Client: Here is my target, the bacterial thiamine biosynthesis protein ThiS: MKVKVLKLGEAAKEVEVSEGATVEHVIQSSGFNREHMTVTLNGHPTFDTSPVQDGDVLTMNPHIKGGQI

And here is the starting antibody Fv: VH: QVQLQQSGPELVRPGVSVKISCKGSGYTFTDYQMHWVKQSHAESLEWIGVIFPVFGSANYNQKFKDKATMTVDISSSTAYLELARLTSEDSAIYYCARNDVGILALDYWGQGTLVTVSS VL: DIVMTQTPKFLLVSAGDKVTITCKASQSVSEYLTWYQQKPGQSPKLLIYYADDRYAGVPDRFTGSGYGTDFTFTISTVQAEDLAVYFCQQIFGTPATFGGGTKVEIK

Predicted starting complex, target first:
Amino acid sequence: MKVKVLKLGEAAKEVEVSEGATVEHVIQSSGFNREHMTVTLNGHPTFDTSPVQDGDVLTMNPHIKGGQI
Amino acid sequence: QVQLQQSGPELVRPGVSVKISCKGSGYTFTDYQMHWVKQSHAESLEWIGVIFPVFGSANYNQKFKDKATMTVDISSSTAYLELARLTSEDSAIYYCARNDVGILALDYWGQGTLVTVSS
Amino acid sequence: DIVMTQTPKFLLVSAGDKVTITCKASQSVSEYLTWYQQKPGQSPKLLIYYADDRYAGVPDRFTGSGYGTDFTFTISTVQAEDLAVYFCQQIFGTPATFGGGTKVEIK
Repeated sequence: MKVKVLKLGEAAKEVEVSEGATVEHVIQSSGFNREHMTVTLNGHPTFDTSPVQDGDVLTMNPHIKGGQI
Repeated sequence: QVQLQQSGPELVRPGVSVKISCKGSGYTFTDYQMHWVKQSHAESLEWIGVIFPVFGSANYNQKFKDKATMTVDISSSTAYLELARLTSEDSAIYYCARNDVGILALDYWGQGTLVTVSS
Repeated sequence: DIVMTQTPKFLLVSAGDKVTITCKASQSVSEYLTWYQQKPGQSPKLLIYYADDRYAGVPDRFTGSGYGTDFTFTISTVQAEDLAVYFCQQIFGTPATFGGGTKVEIK
């Protein structure tokens, strides 16, 4: 199955993962760095252990706190 | 400067469709998500959904799935909301708003588009 | 849907008063609670995100707190320009949902 991945400042990707894959598997397959990122699945906060489905959209942006950036 | 400029007010009869536009400027349109929000009166806001411009993919509030269609035109940095088979219950102000994933909040809003459905 | 119960619905206050508004979620939304201000005839403006983080340019008199289901928004010394409807929003669950709003008027 294919998951769409968007990280701010990077070219958008599609990654292919096995059925039963999780957000963690998609992040690993993307080659993007997970550290200090806010991750959403289809626009909502998600957990690394959350399952993904074909056509899902995963987004990754630096976590912005306290008026930084 | 980030700006979201929406199309003007619509006065329409029941049963027709309308298409509202929202032009983004001052930022990279495909890096952010666009939300649509309905305000039927001063104290009633409802989330319609989110569209991911880079993919054209949308996630809808189930309540609006048969009413609303969200699309984008990346070349003009414009998001669209189409409302089908309008009734008086669809009379409202419709906002587009940008989502910053780093803060998970709607940091910039369009000025709103008033849709009035009358016979 | 996650229901956001916002109280009170209406406040009539004097300039300099402290305003306190609460939102209660029907299930946990973790820290993913946002506060907006909508002045008459304007679009909503972002004030507070992640329950307690002030957005850039928002005056210090606006604060938020809470986690899970119980959230509080405070204006420490209300000013005449704070006349608005205030909304909470959760984005943790689908669909994202708003509170019913609190109209703040200054006498």

Where do they meet?

Consultant: Numbering each chain sequentially, VH covers target strands bearing Lys4, Leu6 and Val57, while VL meets the loops around His44 and His63. All structures and binding effects here are computed, with no experimental measurements.

Client: VL Ala96, in CDR-L3, just grazes target His44. Weaker or stronger with A96N?

Consultant: Neither, by prediction, so Ala stays. Asn96 hydrogen-bonds to His44, but the VL Ile91 backbone stops doing so, probably an even trade.

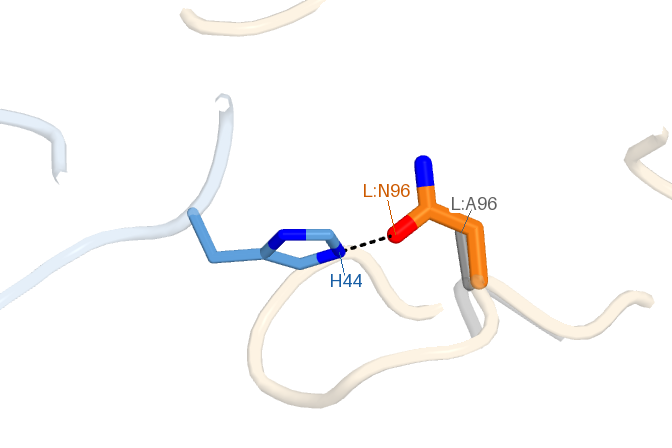
VL A96N beside target His44, with the old side chain gray, the new one orange and target residues blue. Throughout, dashed lines are the polar contacts of just the one model drawn; a bond that most other predictions lack is treated as absent in the text.

Client: VH Ile103, in CDR-H3, rests against target Ile64. How does I103R compare with the start?

Consultant: It is predicted to bind better and becomes the working design. Arg103 keeps the Ile64 contact and hydrogen-bonds to the target's Gln68 backbone. Its long stem probably substitutes for Ile while its tip reaches further, though other contacts shift too.

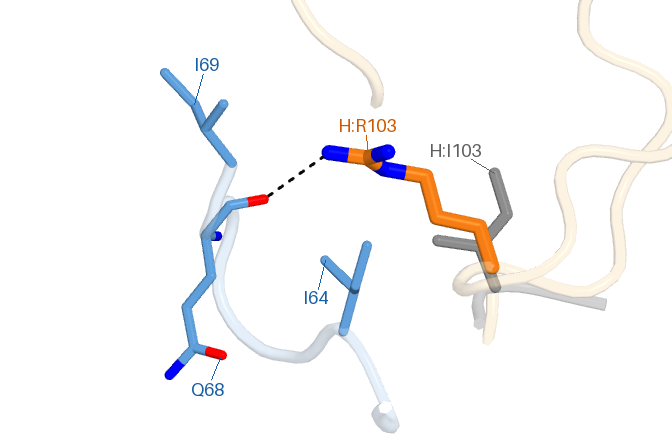
VH I103R with target Ile64, Gln68 and Ile69.

Client: VH Phe52, in CDR-H2, contacts target Asn42, Val57 and Thr59. Is binding preserved, improved or reduced with F52I?

Consultant: Reduced, in the model, so Phe stays. Ile52 keeps Val57 and Thr59 but misses Asn42, suggesting it cannot span what the ring does.

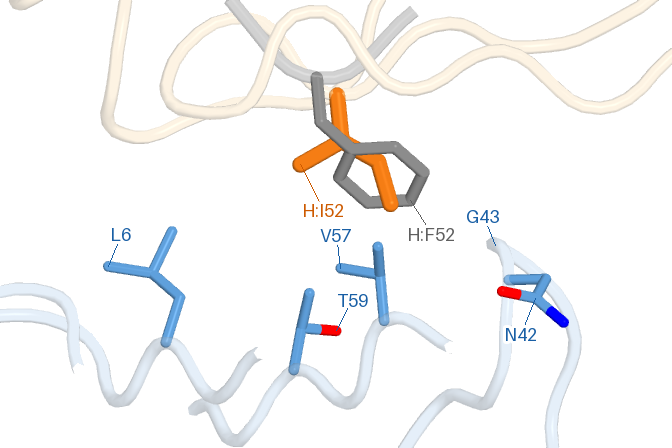
VH F52I with target Asn42, Val57 and Thr59.

Client: VH Asn59, in CDR-H2, touches target Asn42 and hydrogen-bonds to its backbone. Can I order N59D without losing binding?

Consultant: No, predicted binding drops sharply, and no reliable pose emerges. Asp lacks the amide's hydrogen-bond donor, and its charge may sit badly against a backbone carbonyl.

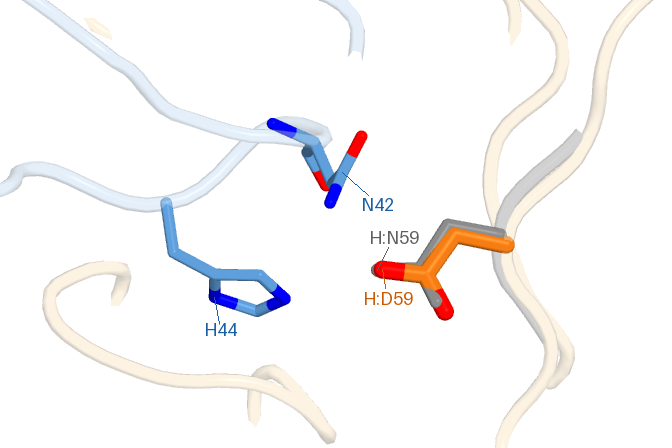
VH N59D overlaid on the earlier pose, near target Asn42 and His44.

Client: VL Thr94, in CDR-L3, lies against target His44 and hydrogen-bonds to it. Weaker or stronger with T94L?

Consultant: Much weaker, by prediction, with no dependable placement. Leu's side chain cannot hydrogen-bond, which probably matters beside this histidine.

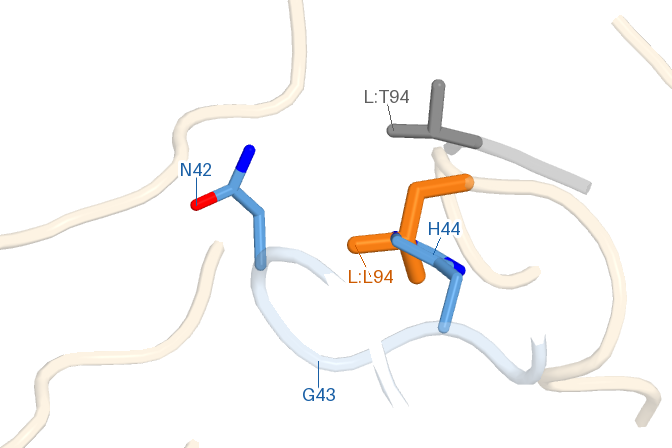
VL T94L overlaid on the earlier pose, near target Asn42, Gly43 and His44.

Client: VH Tyr32, in CDR-H1, now only brushes target Leu8. How does Y32R compare with the working design?

Consultant: It is predicted to bind far worse, and its pose is uncertain. So light a contact doesn't explain that; perhaps the ring supports the antibody's own loops.

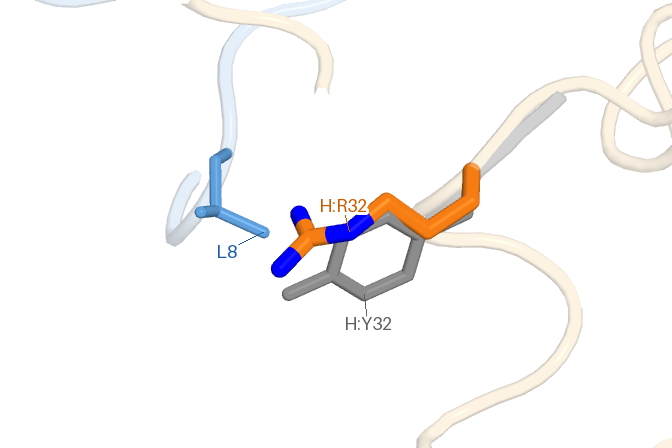
VH Y32R overlaid on the earlier pose, near target Leu8.

Client: On the other chain, VL Tyr32 in CDR-L1 leans on target Pro45. Does Y32F preserve, improve or reduce binding?

Consultant: Predicted binding is reduced. Phe32 still meets Pro45, while VH Phe55 gains target Val5 and VH Val101 loses Leu8. None of that clearly shows why the hydroxyl matters.

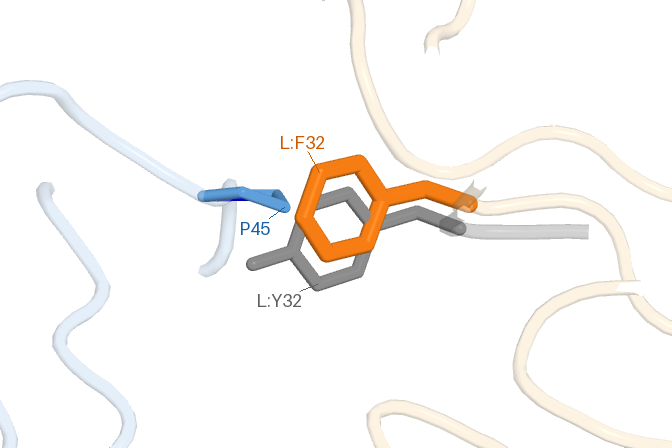
VL Y32F with target Pro45.

Client: VH Phe55, in CDR-H2, covers target Lys4, Leu6, Ala12 and Val57. Is F55E safe to order?

Consultant: No, expect a large drop, with no convincing pose. Despite the nearby lysine, this patch is mostly hydrophobic, and burying a carboxylate there is probably costly.

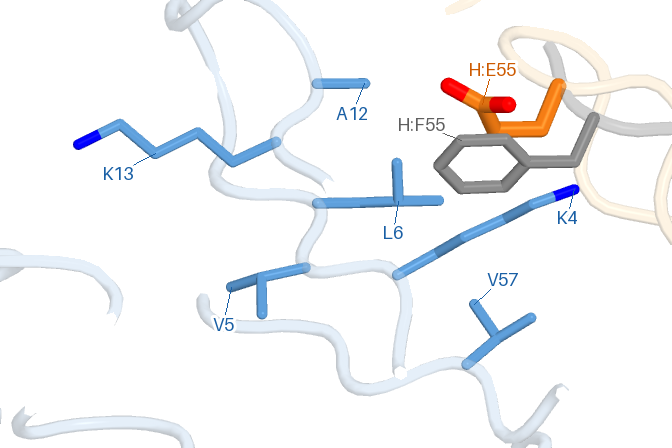
VH F55E with target Lys4, Leu6, Ala12 and Val57.

Client: Back to VL Thr94, with its packing and hydrogen bond to target His44. Weaker or stronger with T94N?

Consultant: Stronger, by prediction, so it joins I103R in the working design. Asn94 keeps both interactions, and VH Asn59 now hydrogen-bonds to His44 too. Given the Leu result, a compact polar side chain seems to suit this spot.

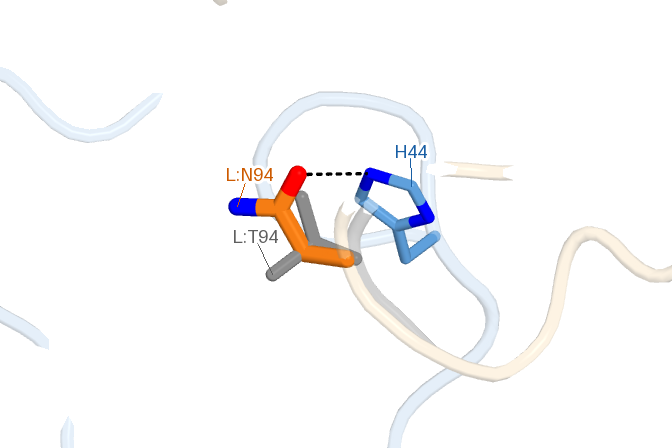
VL T94N with target His44.

Client: VH Gly102, in CDR-H3, makes a backbone-to-backbone hydrogen bond with target Ile64. How does G102L compare?

Consultant: It is modelled to bind better and is carried forward. Leu102 nestles against target Asn61 and Ile64, probably filling space that glycine leaves empty, although the backbone bond no longer appears. Elsewhere, VH Ser57 regains a hydrogen bond to target Lys4.

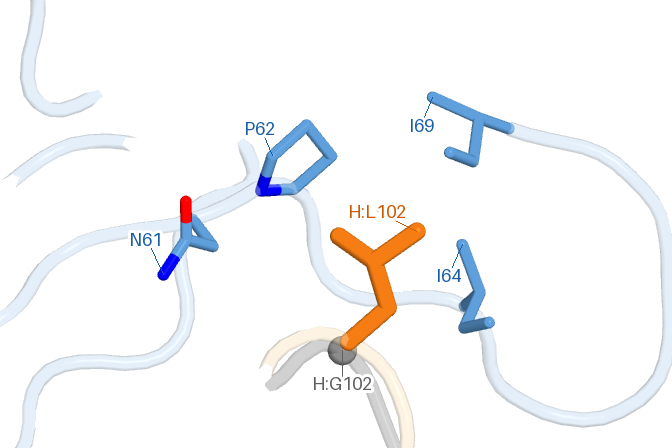
VH G102L with target Asn61, Pro62 and Ile64.

Client: VL Tyr49, in the framework, hardly reaches target Ile64. Is binding preserved, improved or reduced with Y49D?

Consultant: Greatly reduced, in the prediction. Asp49 makes no lasting target contact, and neighboring VL Tyr50 loses its packing on target Ile64 and its backbone hydrogen bond to Lys65. Tyr49 may hold that neighbor in position.

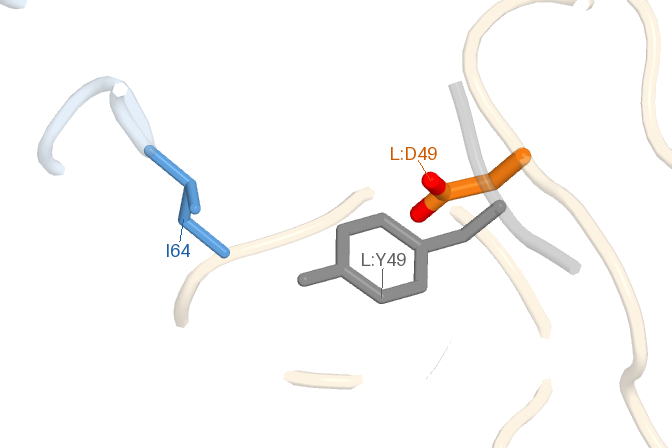
VL Y49D near target Ile64.

Client: VH Val101, in CDR-H3, touches target Leu8 and Asn61. Can I order V101E without worry?

Consultant: Yes, predicted binding holds steady, though the working design keeps Val. Glu101 retains Leu8 and loses Asn61. The position may be open enough for the charge to stay in water.

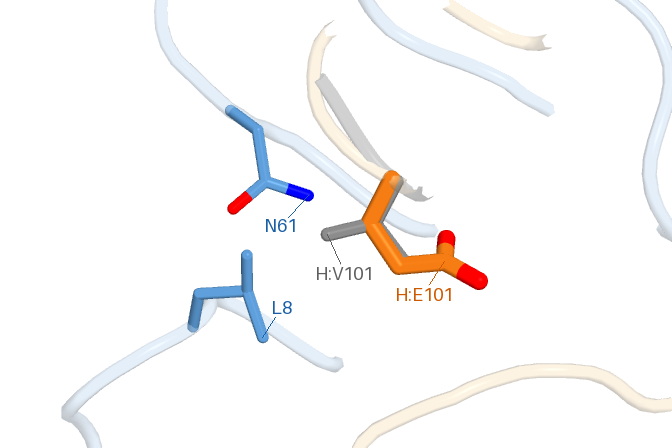
VH V101E with target Leu8 and Asn61.

Client: VH Phe55 still covers target Lys4, Leu6, Ala12 and Val57. Weaker or stronger with F55L?

Consultant: Weaker, by prediction, though less drastically than with Glu. Leu55 misses Ala12, and VH Ser57 loses its bond to Lys4. Leu suits the patch chemically but seems too small to cover it.

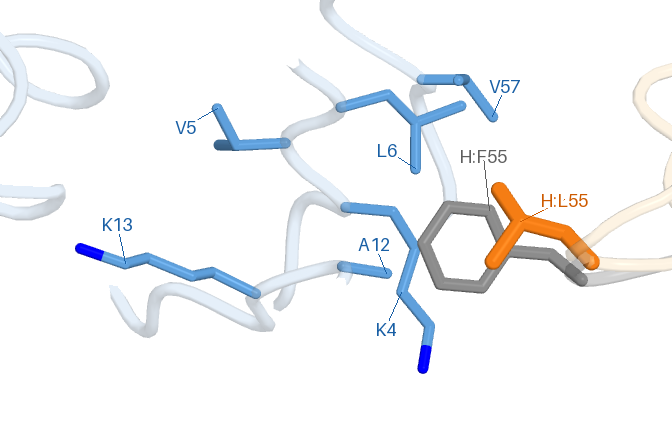
VH F55L with target Lys4, Leu6, Ala12 and Val57.

Client: VL Tyr32 still sits on target Pro45. With T94N and G102L in place, how does Y32F compare?

Consultant: Again it is predicted to bind worse. Phe32 touches target Thr38 as well as Pro45, so the contacts leave the preference for Tyr unexplained.

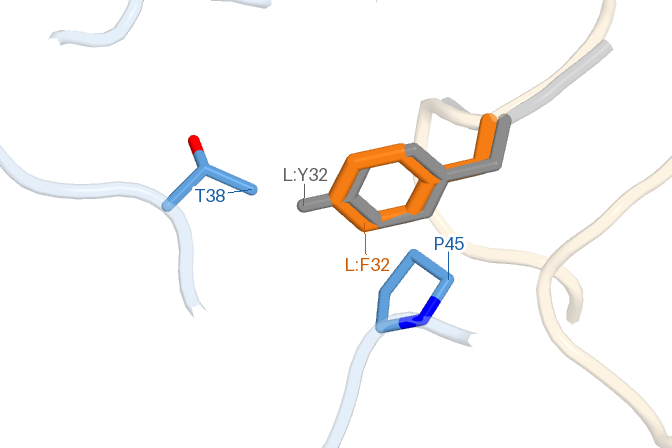
VL Y32F with target Thr38 and Pro45.

Client: VL Gly93, in CDR-L3, hydrogen-bonds to target His44 through its backbone. Does G93Y preserve, improve or reduce binding?

Consultant: Computed binding is greatly reduced. Tyr93 only skims His44, and both its backbone bond and the VH Asn59 bond to that histidine disappear. The loop may need glycine's small size or flexibility.

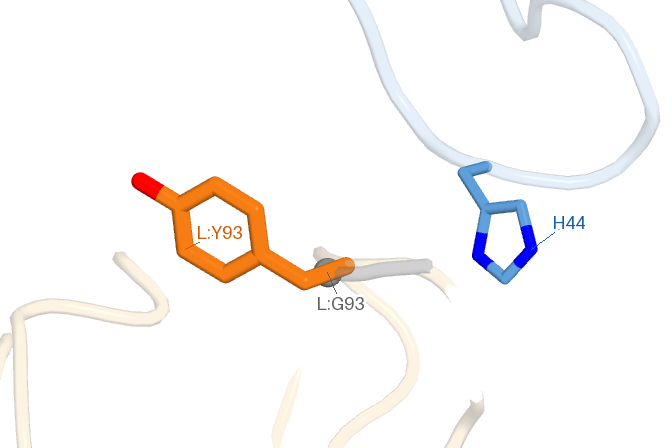
VL G93Y with target His44.

Client: VH Phe52 now contacts target Leu6, Asn42 and Val57. Is F52L safe to order?

Consultant: No, predicted binding falls steeply, with no trustworthy pose. Together with the Ile result, that suggests the broad, flat ring matters beyond simply being hydrophobic.

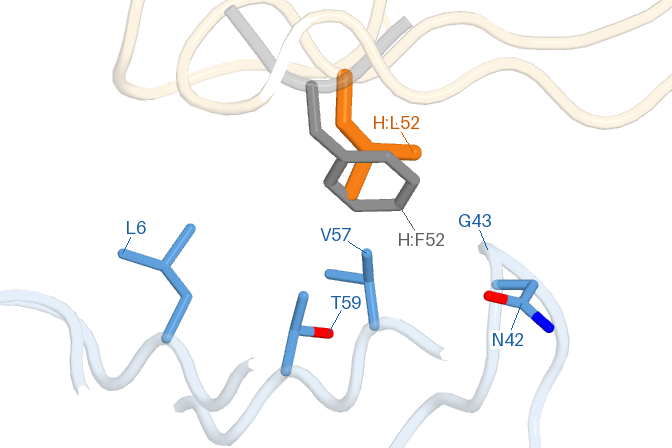
VH F52L with target Leu6, Asn42 and Val57.

Client: Which design is best overall?

Consultant: The one carrying VH I103R, VH G102L and VL T94N. It is predicted to bind far better than the start, with a confidently modelled interface.

Its sequence is: VH: QVQLQQSGPELVRPGVSVKISCKGSGYTFTDYQMHWVKQSHAESLEWIGVIFPVFGSANYNQKFKDKATMTVDISSSTAYLELARLTSEDSAIYYCARNDVLRLALDYWGQGTLVTVSS VL: DIVMTQTPKFLLVSAGDKVTITCKASQSVSEYLTWYQQKPGQSPKLLIYYADDRYAGVPDRFTGSGYGTDFTFTISTVQAEDLAVYFCQQIFGNPATFGGGTKVEIK

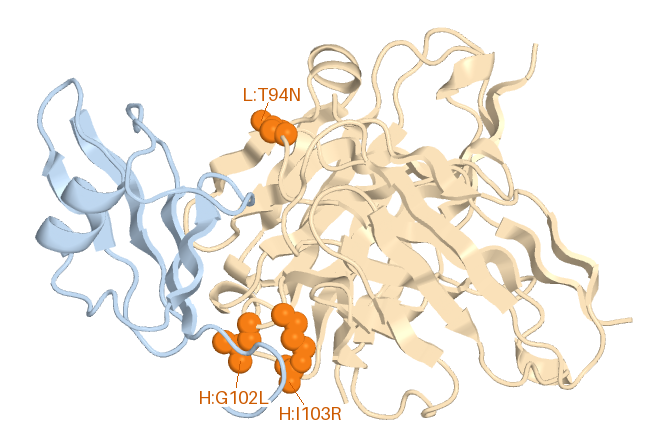
The final complex, with the target pale blue, the binder pale orange and side chains that differ from the start as orange spheres.

Client: So what does this target want from a binder?

Consultant: The predictions favor Phe at VH 52 and 55, over the target's Leu6 and Val57. Around target Asn42 and His44, they favor hydrogen bonds from neutral amides at VH 59 and VL 94, with glycine at VL 93. Against target Ile64, they favor hydrophobic Leu at VH 102 and long-stemmed Arg at VH 103. VL Asp52 and Asp53 also form modelled salt bridges with target Lys65, though no trial tests them.

VH 101 tolerates Glu and VL 96 tolerates Asn, without predicted gain. The predictions argue against aliphatic replacements for either Phe, acids at VH 55 or 59, Leu at VL 94 and bulk at VL 93. They also favor keeping the tyrosines at VH 32, VL 32 and VL 49, however modest their direct contacts look.